Researcher: The binder covers an extended strand near the N-terminus of the iron-sulfur cluster assembly enzyme ISCU from Sauria, plus a hydrophobic patch bordered by loops and lysines.

The target is MAALRASGVRAAVLLRPGLARPPPAAGYHEKVVDHYENPRNVGSLDKKAKNVGTGLVGAPACGDVMKLQVEVDENGKIIDARFKTFGCGSAIASSSLATEWVKGKTVDEALKIKNTDIAKELCLPPVKLHCSMLAEDAIKAALADYKLKQGPNPAGPEKSTASM

The starting 64-residue minibinder is MKLVELIIELDEKDFKNEQELIEAFFDEVDEILGDETIVENEEFKMTKTSDGYYRFNFRFWIKQ

Backbone model:
């Protein structure tokens, strides 16, 4: 079923209650399964807010897309992080872990998180290493978006950027 | 848990690049789902319609 909307967007939603969810693919480490079954920080933040950075990564044609958002306080500390990911269990787990790891860190500290750290923590097999790369890229994109909002626009508002 | 199937079609002429497309896709997801807890997707596919839309067809589970 499709519902037509203005402005070049068409959307349809179908809910199917009562179906049993299939288990994740065999071979995932228990940490991946934990994040897959109990994902942390799923959701969204207001991308229009000046203190929110949004990272959008992935390739729809390849079957993985990831949104990771961070909320940064006036001291440059990440006080909230949220994600939505469509992809395999490893992609979901990488996003989930990434949001846990960035919370409480400053922007500069969060930029030091590497895909290799994520991959080691989740024990990702070689065929899934790109999922940790997406998570690192999402963090970097979110923080880049945040920094862009603080300045330096030629005539933009950069008053919230810490120069202290 | 509930299985959700979404079809989102976005006019290809509204986007200069894939990044703008992904942004619009997630904007529509947020409008439709809000803060629902997405646990796993079973299927995520993008195709192009004959009338020039990117069609996202995807199925995923949410906790309720």
């Amino acid at each position: 079923m499709a519902a037509l909307r203005a402005s070049g967007v068409r959307a349809a939603v179908l809910l199917r209650p009562g179906l049993a969810r299939p288990p994740p693919a065999a071979g995932y480490h228990e940490k991946v399964v934990d994040h897959y079954e109990n994902p942390r920080n799923v959701g969204s933040l207001d991308k229009k807010a000046k203190n929110v950075g949004t990272g959008l990564v992935g390739a729809p044609a390849c079957g993985d897309v990831m949104k990771l958002q961070v909320e940064v306080d006036e001291n440059g500390k990440i006080i909230d992080a949220r994600f939505k990911t469509f992809g395999c269990g490893s992609a979901i787990a990488s996003s989930s872990l990434a949001t846990e790891w960035v919370k409480g860190k400053t922007v500069d500290e969060a930029l030091k998180i590497k895909n290799t750290d994520i991959a080691k923590e989740l024990c990702l097999p070689p065929v899934k290493l790109h999922c940790s790369m997406l998570a690192e890229d999402a963090i970097k994109a979110a923080l880049a978006d945040y920094k862009l909002k603080q300045g330096p626009n030629p005539a933009g508002p950069e008053k919230s950027t810490a120069s202290m | 848990m509930k299985l959700v199937e979404l079809i989102i079609e976005l006019d290809e002429k509204d986007f200069k690049n894939e990044q703008e497309l992904i942004e619009a896709f997630f904007d529509e997801v947020d409008e439709i789902l809000g803060d629902e807890t997405i646990v796993e997707n079973e299927e995520f596919k993008m195709t192009k319609t004959s009338d020039g839309y990117y069609r996202f067809n995807f199925r995923f589970w949410i906790k309720q």

Modeller: All structures and binding effects here are predicted, not measured. Each step is compared with the incumbent, the best design so far.

Researcher: Binder Asp27 forms a salt bridge with target Lys47, and Asp30 with target Lys67 and Lys84. How would you categorise D27N with D30S?

Modeller: Predicted affinity-neutral, so the incumbent stays. Asn27 has no steady partner, and Ser30 only grazes target Lys84 and Phe86. These bridges seem dispensable, perhaps because water competes for the charges.

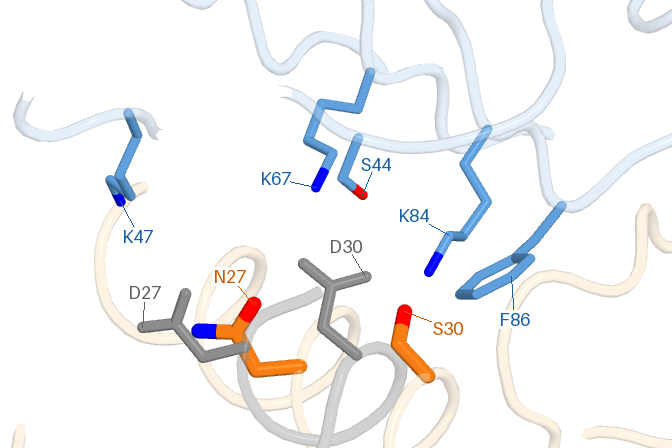
D27N and D30S near target Lys47, Lys67 and Lys84, with old side chains gray, new ones orange and target residues blue. Here and below, any dashes link polar atoms that lie close in one sampled model; the text follows the consensus of the predictions, so the two can differ.

Researcher: Binder Glu9 pairs with target Arg10 through backbone hydrogen bonds and a salt bridge. Does E9I preserve, improve or reduce binding?

Modeller: The prediction is reduced binding. No reliable pose emerges, so losing the charge pair is only a tentative explanation.

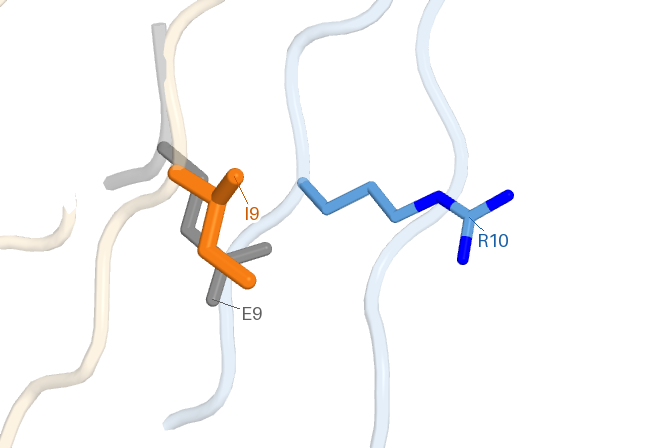
E9I beside target Arg10.

Researcher: Binder Ile32 touches target Val13, and Tyr53 touches target Gly8 and Arg10. Should I32N with Y53F enhance or reduce affinity?

Modeller: It is expected to do neither, and the incumbent stays. Both replacements keep those contacts, suggesting that the tyrosine hydroxyl adds little.

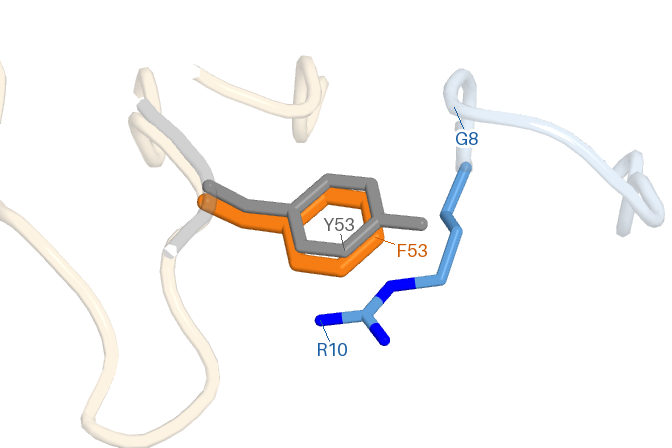
Y53F beside target Gly8 and Arg10.

Researcher: Binder Leu3 pairs with target Arg16, and Phe60 rests on target Phe86. Where do L3Y and F60L fall?

Modeller: Together they are predicted to be affinity-enhancing, making a new incumbent. Tyr3 keeps the backbone pairing and also reaches target Leu19, while Leu60 still meets Phe86. The ring's reach may help, but neither mutation is isolated.

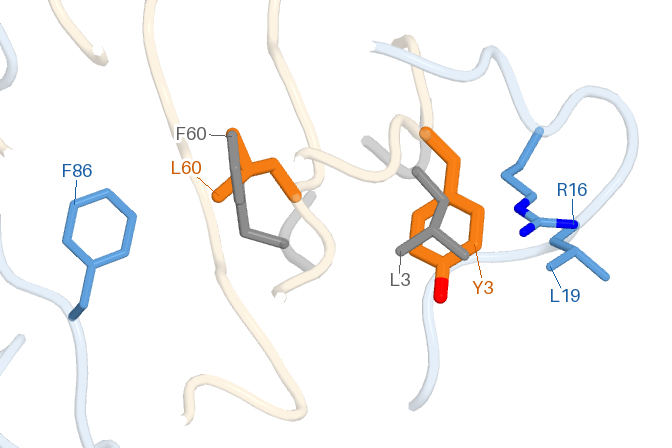
L3Y and F60L with target Arg16, Leu19 and Phe86.

Researcher: Binder Phe56 lies against target Pro60, and Phe58 against target Phe86. What happens to binding after F56L with F58M?

Modeller: It is reduced in the model. Met58 still meets Phe86, but Leu56 has no stable contact. The rings may fill this hydrophobic patch better or support the binder's fold.

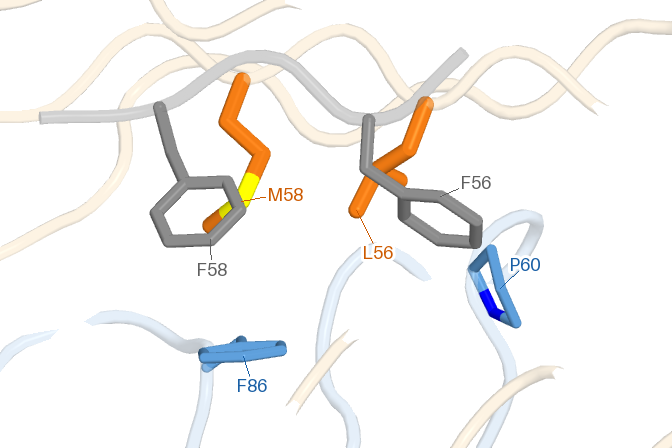
F56L and F58M with target Pro60 and Phe86.

Researcher: Binder Glu9 bridges to target Arg10, while Glu23 bridges to target Lys47 and touches Leu56. Is E9F with E23T enhancing or reducing?

Modeller: Expected to be reducing. Phe9 keeps the backbone pairing, Thr23 merely brushes Leu56, and both bridges go, as does binder Asp51's to Arg10. That fits Arg10 preferring an acidic neighbour, though E23T may contribute.

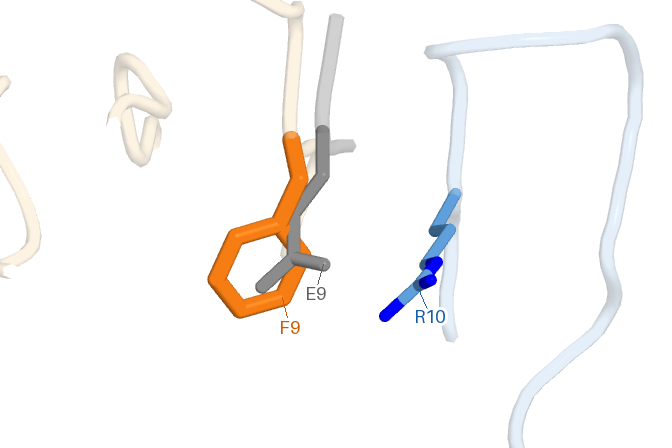
E9F beside target Arg10.

Researcher: Binder loop residue Glu40 forms a salt bridge with target Arg21 and a hydrogen bond with Tyr36. Which category fits E40P?

Modeller: Affinity-enhancing, by prediction, and it joins the incumbent. Pro40 settles against target Phe86 and Ile92, while binder Glu42 gains a hydrogen bond to target Tyr28. Proline restricts the backbone and may hold the loop in a favourable shape.

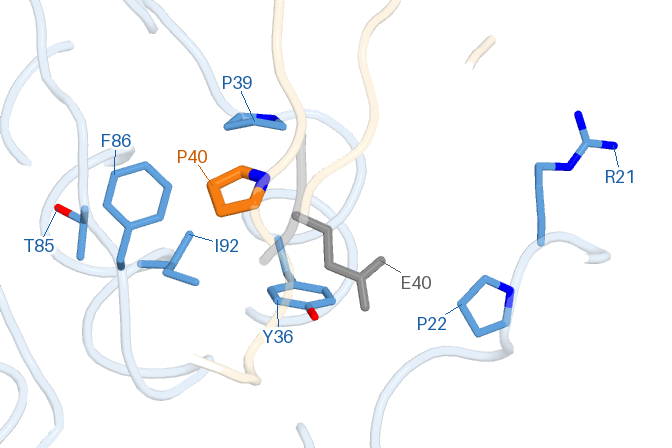
E40P among target Arg21, Tyr36, Phe86 and Ile92.

Researcher: Binder Leu10 touches target Val9, and Phe44 covers target Gly63, Val65 and Phe86. How does binding fare after L10I with F44M?

Modeller: Predicted binding is reduced. Ile10 only skims target Gly8, and Met44 shifts to target Pro60 and Val65. Either change in shape could loosen the packing.

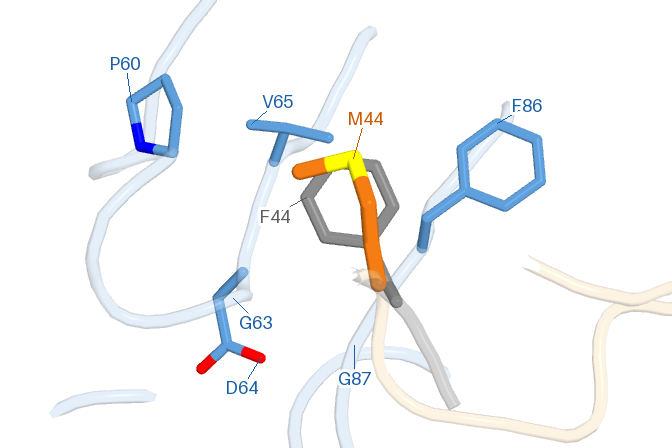
F44M near target Pro60, Gly63, Val65 and Phe86.

Researcher: Binder Glu5 pairs with target Leu14's backbone, packs against that residue and bridges to target Arg16. What is expected of E5D?

Modeller: It is expected to reduce affinity. Asp5 keeps the pairing and bridge but packs against Arg16 instead of Leu14. Side-chain length may matter, as may aspartate's poorer fit in strands.

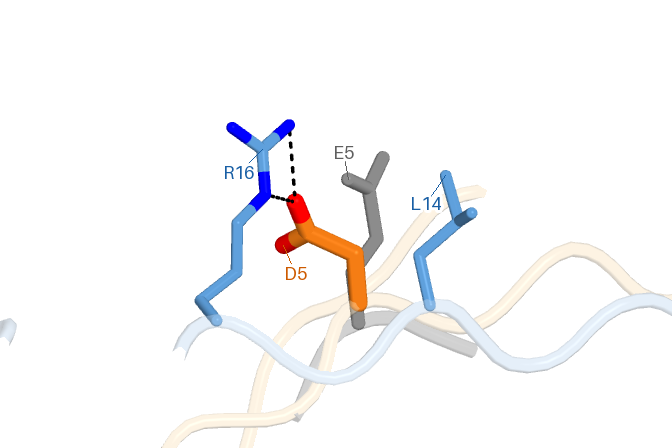
E5D with target Leu14 and Arg16.

Researcher: Binder Val4 touches target Val13, and Val39 touches target Pro39. How do you classify V4Y with V39Y?

Modeller: As affinity-enhancing in the model, and both are carried forward. Tyr4 spans target Val13 and Leu15. Tyr39 keeps Pro39 and adds packing and a backbone hydrogen bond with target Arg21. Larger rings plausibly cover more surface, though the credit cannot be divided.

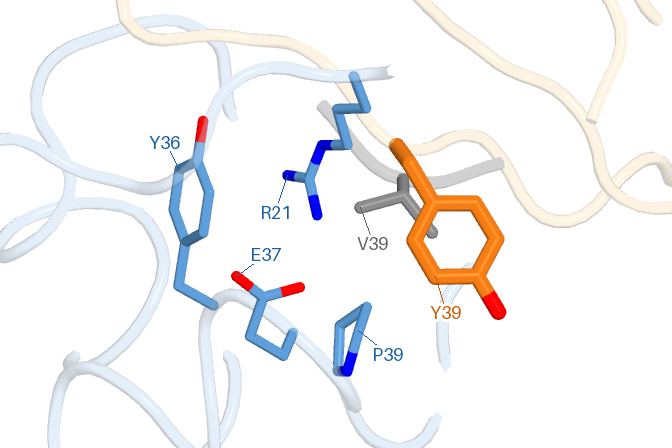
V39Y near target Arg21 and Pro39.

Researcher: Binder Phe44 still covers target Gly63, Val65 and Phe86. Does F44M alone preserve, improve or reduce binding?

Modeller: It sharply reduces predicted binding. Met44 keeps those partners, but binder Glu42 loses contacts with target Ala25, Tyr28 and Tyr36. The rigid ring may brace this loop.

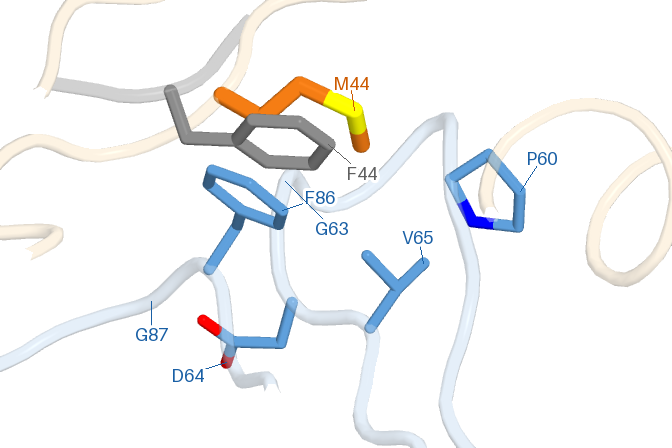
F44M near target Gly63, Val65 and Phe86.

Researcher: Binder Glu5 bridges to target Arg16, and Glu23 to target Lys47. Which way does E5D with E23D move affinity?

Modeller: It is expected to fall steeply. Both bridges survive, while binder Tyr39 loses its hydrogen bond to target Arg21. Charge alone seems insufficient, but the local contacts don't explain so large a drop.

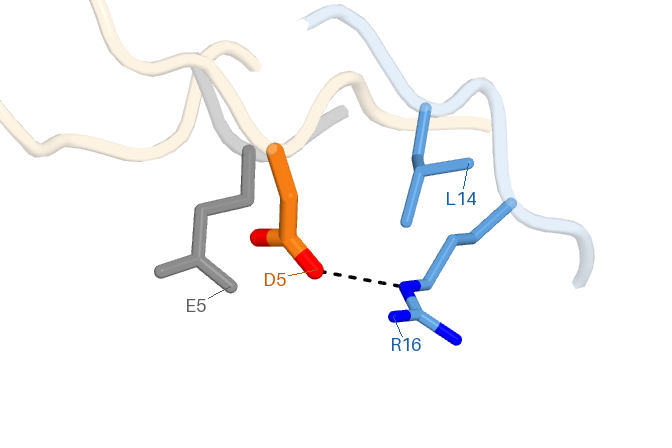
E5D with target Leu14 and Arg16.

Researcher: Binder Ile22 sits against target Leu56 and Pro60, and Glu5 pairs with target Leu14. What category does E5D with I22M take?

Modeller: Strongly affinity-reducing, as computed. Asp5 stays paired, and Met22 additionally reaches target Val57, Gly58 and Val65, while binder Phe25 loses Val65. Methionine may crowd its neighbour, but E5D confounds that reading.

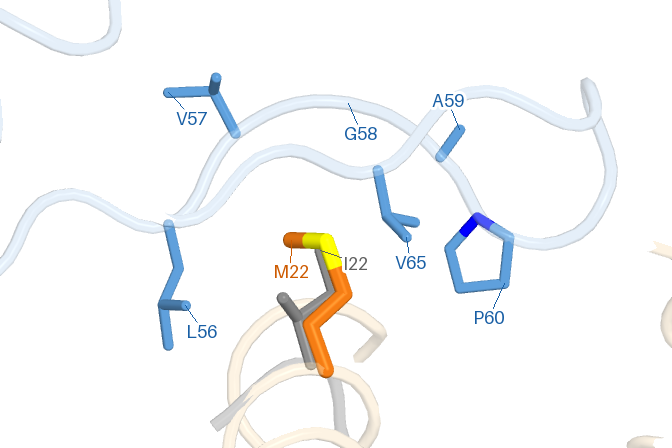
I22M among target Leu56, Val57, Gly58, Pro60 and Val65.

Researcher: Binder Met46 touches target Pro60 and Ala61, and Glu5 bridges to target Arg16. Where does E5D with M46L leave binding?

Modeller: Greatly reduced in the prediction. Asp5 keeps its bridge, and Leu46 reaches only Pro60. E5D, already unfavourable alone, may account for part of the loss.

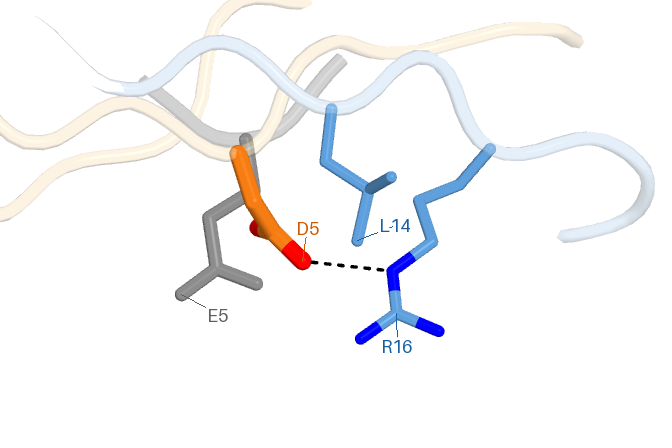
E5D with target Leu14 and Arg16.

Researcher: Binder Glu42 nestles among target Pro24, Tyr36 and Cys88, hydrogen-bonding to Tyr28 and the backbones of Ala25 and Gly89. Should E42F enhance or reduce affinity?

Modeller: A large reduction is expected. Phe42 retains only Tyr36. This pocket probably needs hydrogen-bond acceptors, which a phenyl ring cannot supply as a carboxylate does.

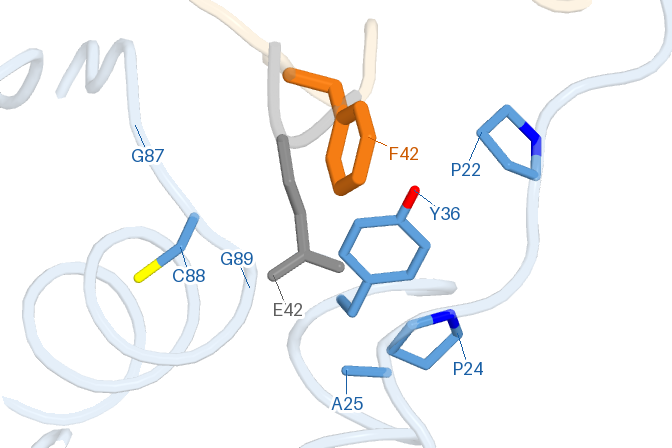
E42F near target Pro24, Ala25, Tyr36, Cys88 and Gly89.

Researcher: Binder Trp61 lies along target Leu19 to Pro22, hydrogen-bonding to Leu19's backbone, and Glu23 bridges to target Lys47. How would you categorise E23D with W61Y?

Modeller: Predicted to be strongly affinity-reducing. Asp23 keeps its bridge, but Tyr61 loses Leu19 entirely. The indole's size and NH group may matter, although E23D could share the blame.

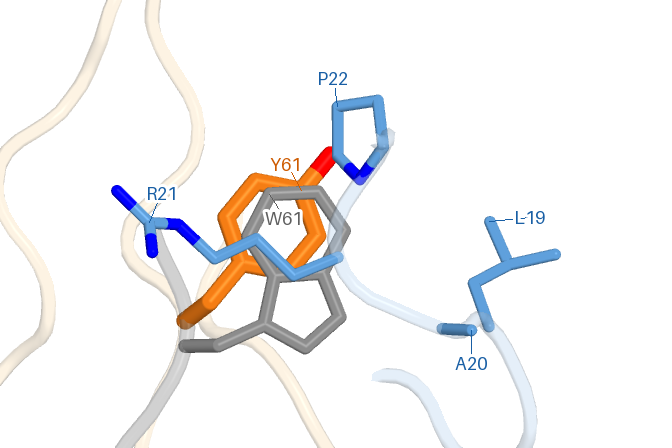
W61Y along target Leu19, Ala20, Arg21 and Pro22.

Researcher: Which design comes out best overall?

Modeller: The one carrying L3Y, V4Y, V39Y, E40P and F60L. It is predicted to bind far better than the start, with a confidently modelled interface.

Its sequence is MKYYELIIELDEKDFKNEQELIEAFFDEVDEILGDETIYPNEEFKMTKTSDGYYRFNFRLWIKQ

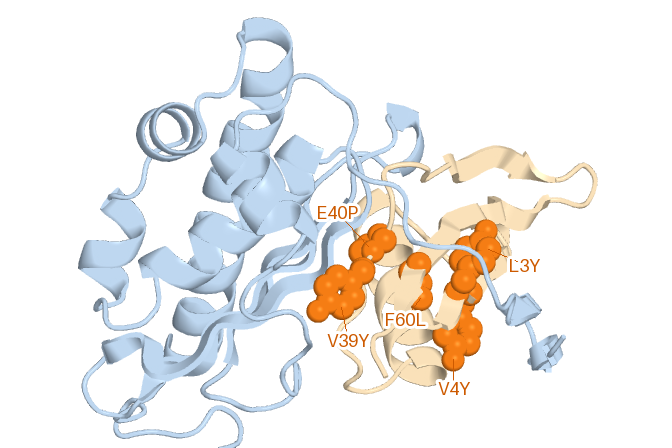
The final complex, with the target pale blue, the binder pale orange and side chains that differ from the start as orange spheres.

Researcher: What does this target want from a binder?

Modeller: The predictions favour a strand paired along target Gly8 to Arg16, with binder Glu5 and Glu9 facing the arginines. They favour binder Phe44, and probably Phe56 and Phe58, on the patch around target Pro60, Val65 and Phe86, where binder Phe26 also packs. In the binder's loop they favour Pro40, and Glu42 for the polar pocket. Tyrosines at binder positions 3, 4 and 39, and Trp61, look useful, though only on evidence from paired mutations.

They disfavour shortening Glu5, making position 9 or 42 hydrophobic, and replacing Phe44 with methionine. The salt bridges from binder Asp27 and Asp30 appear optional.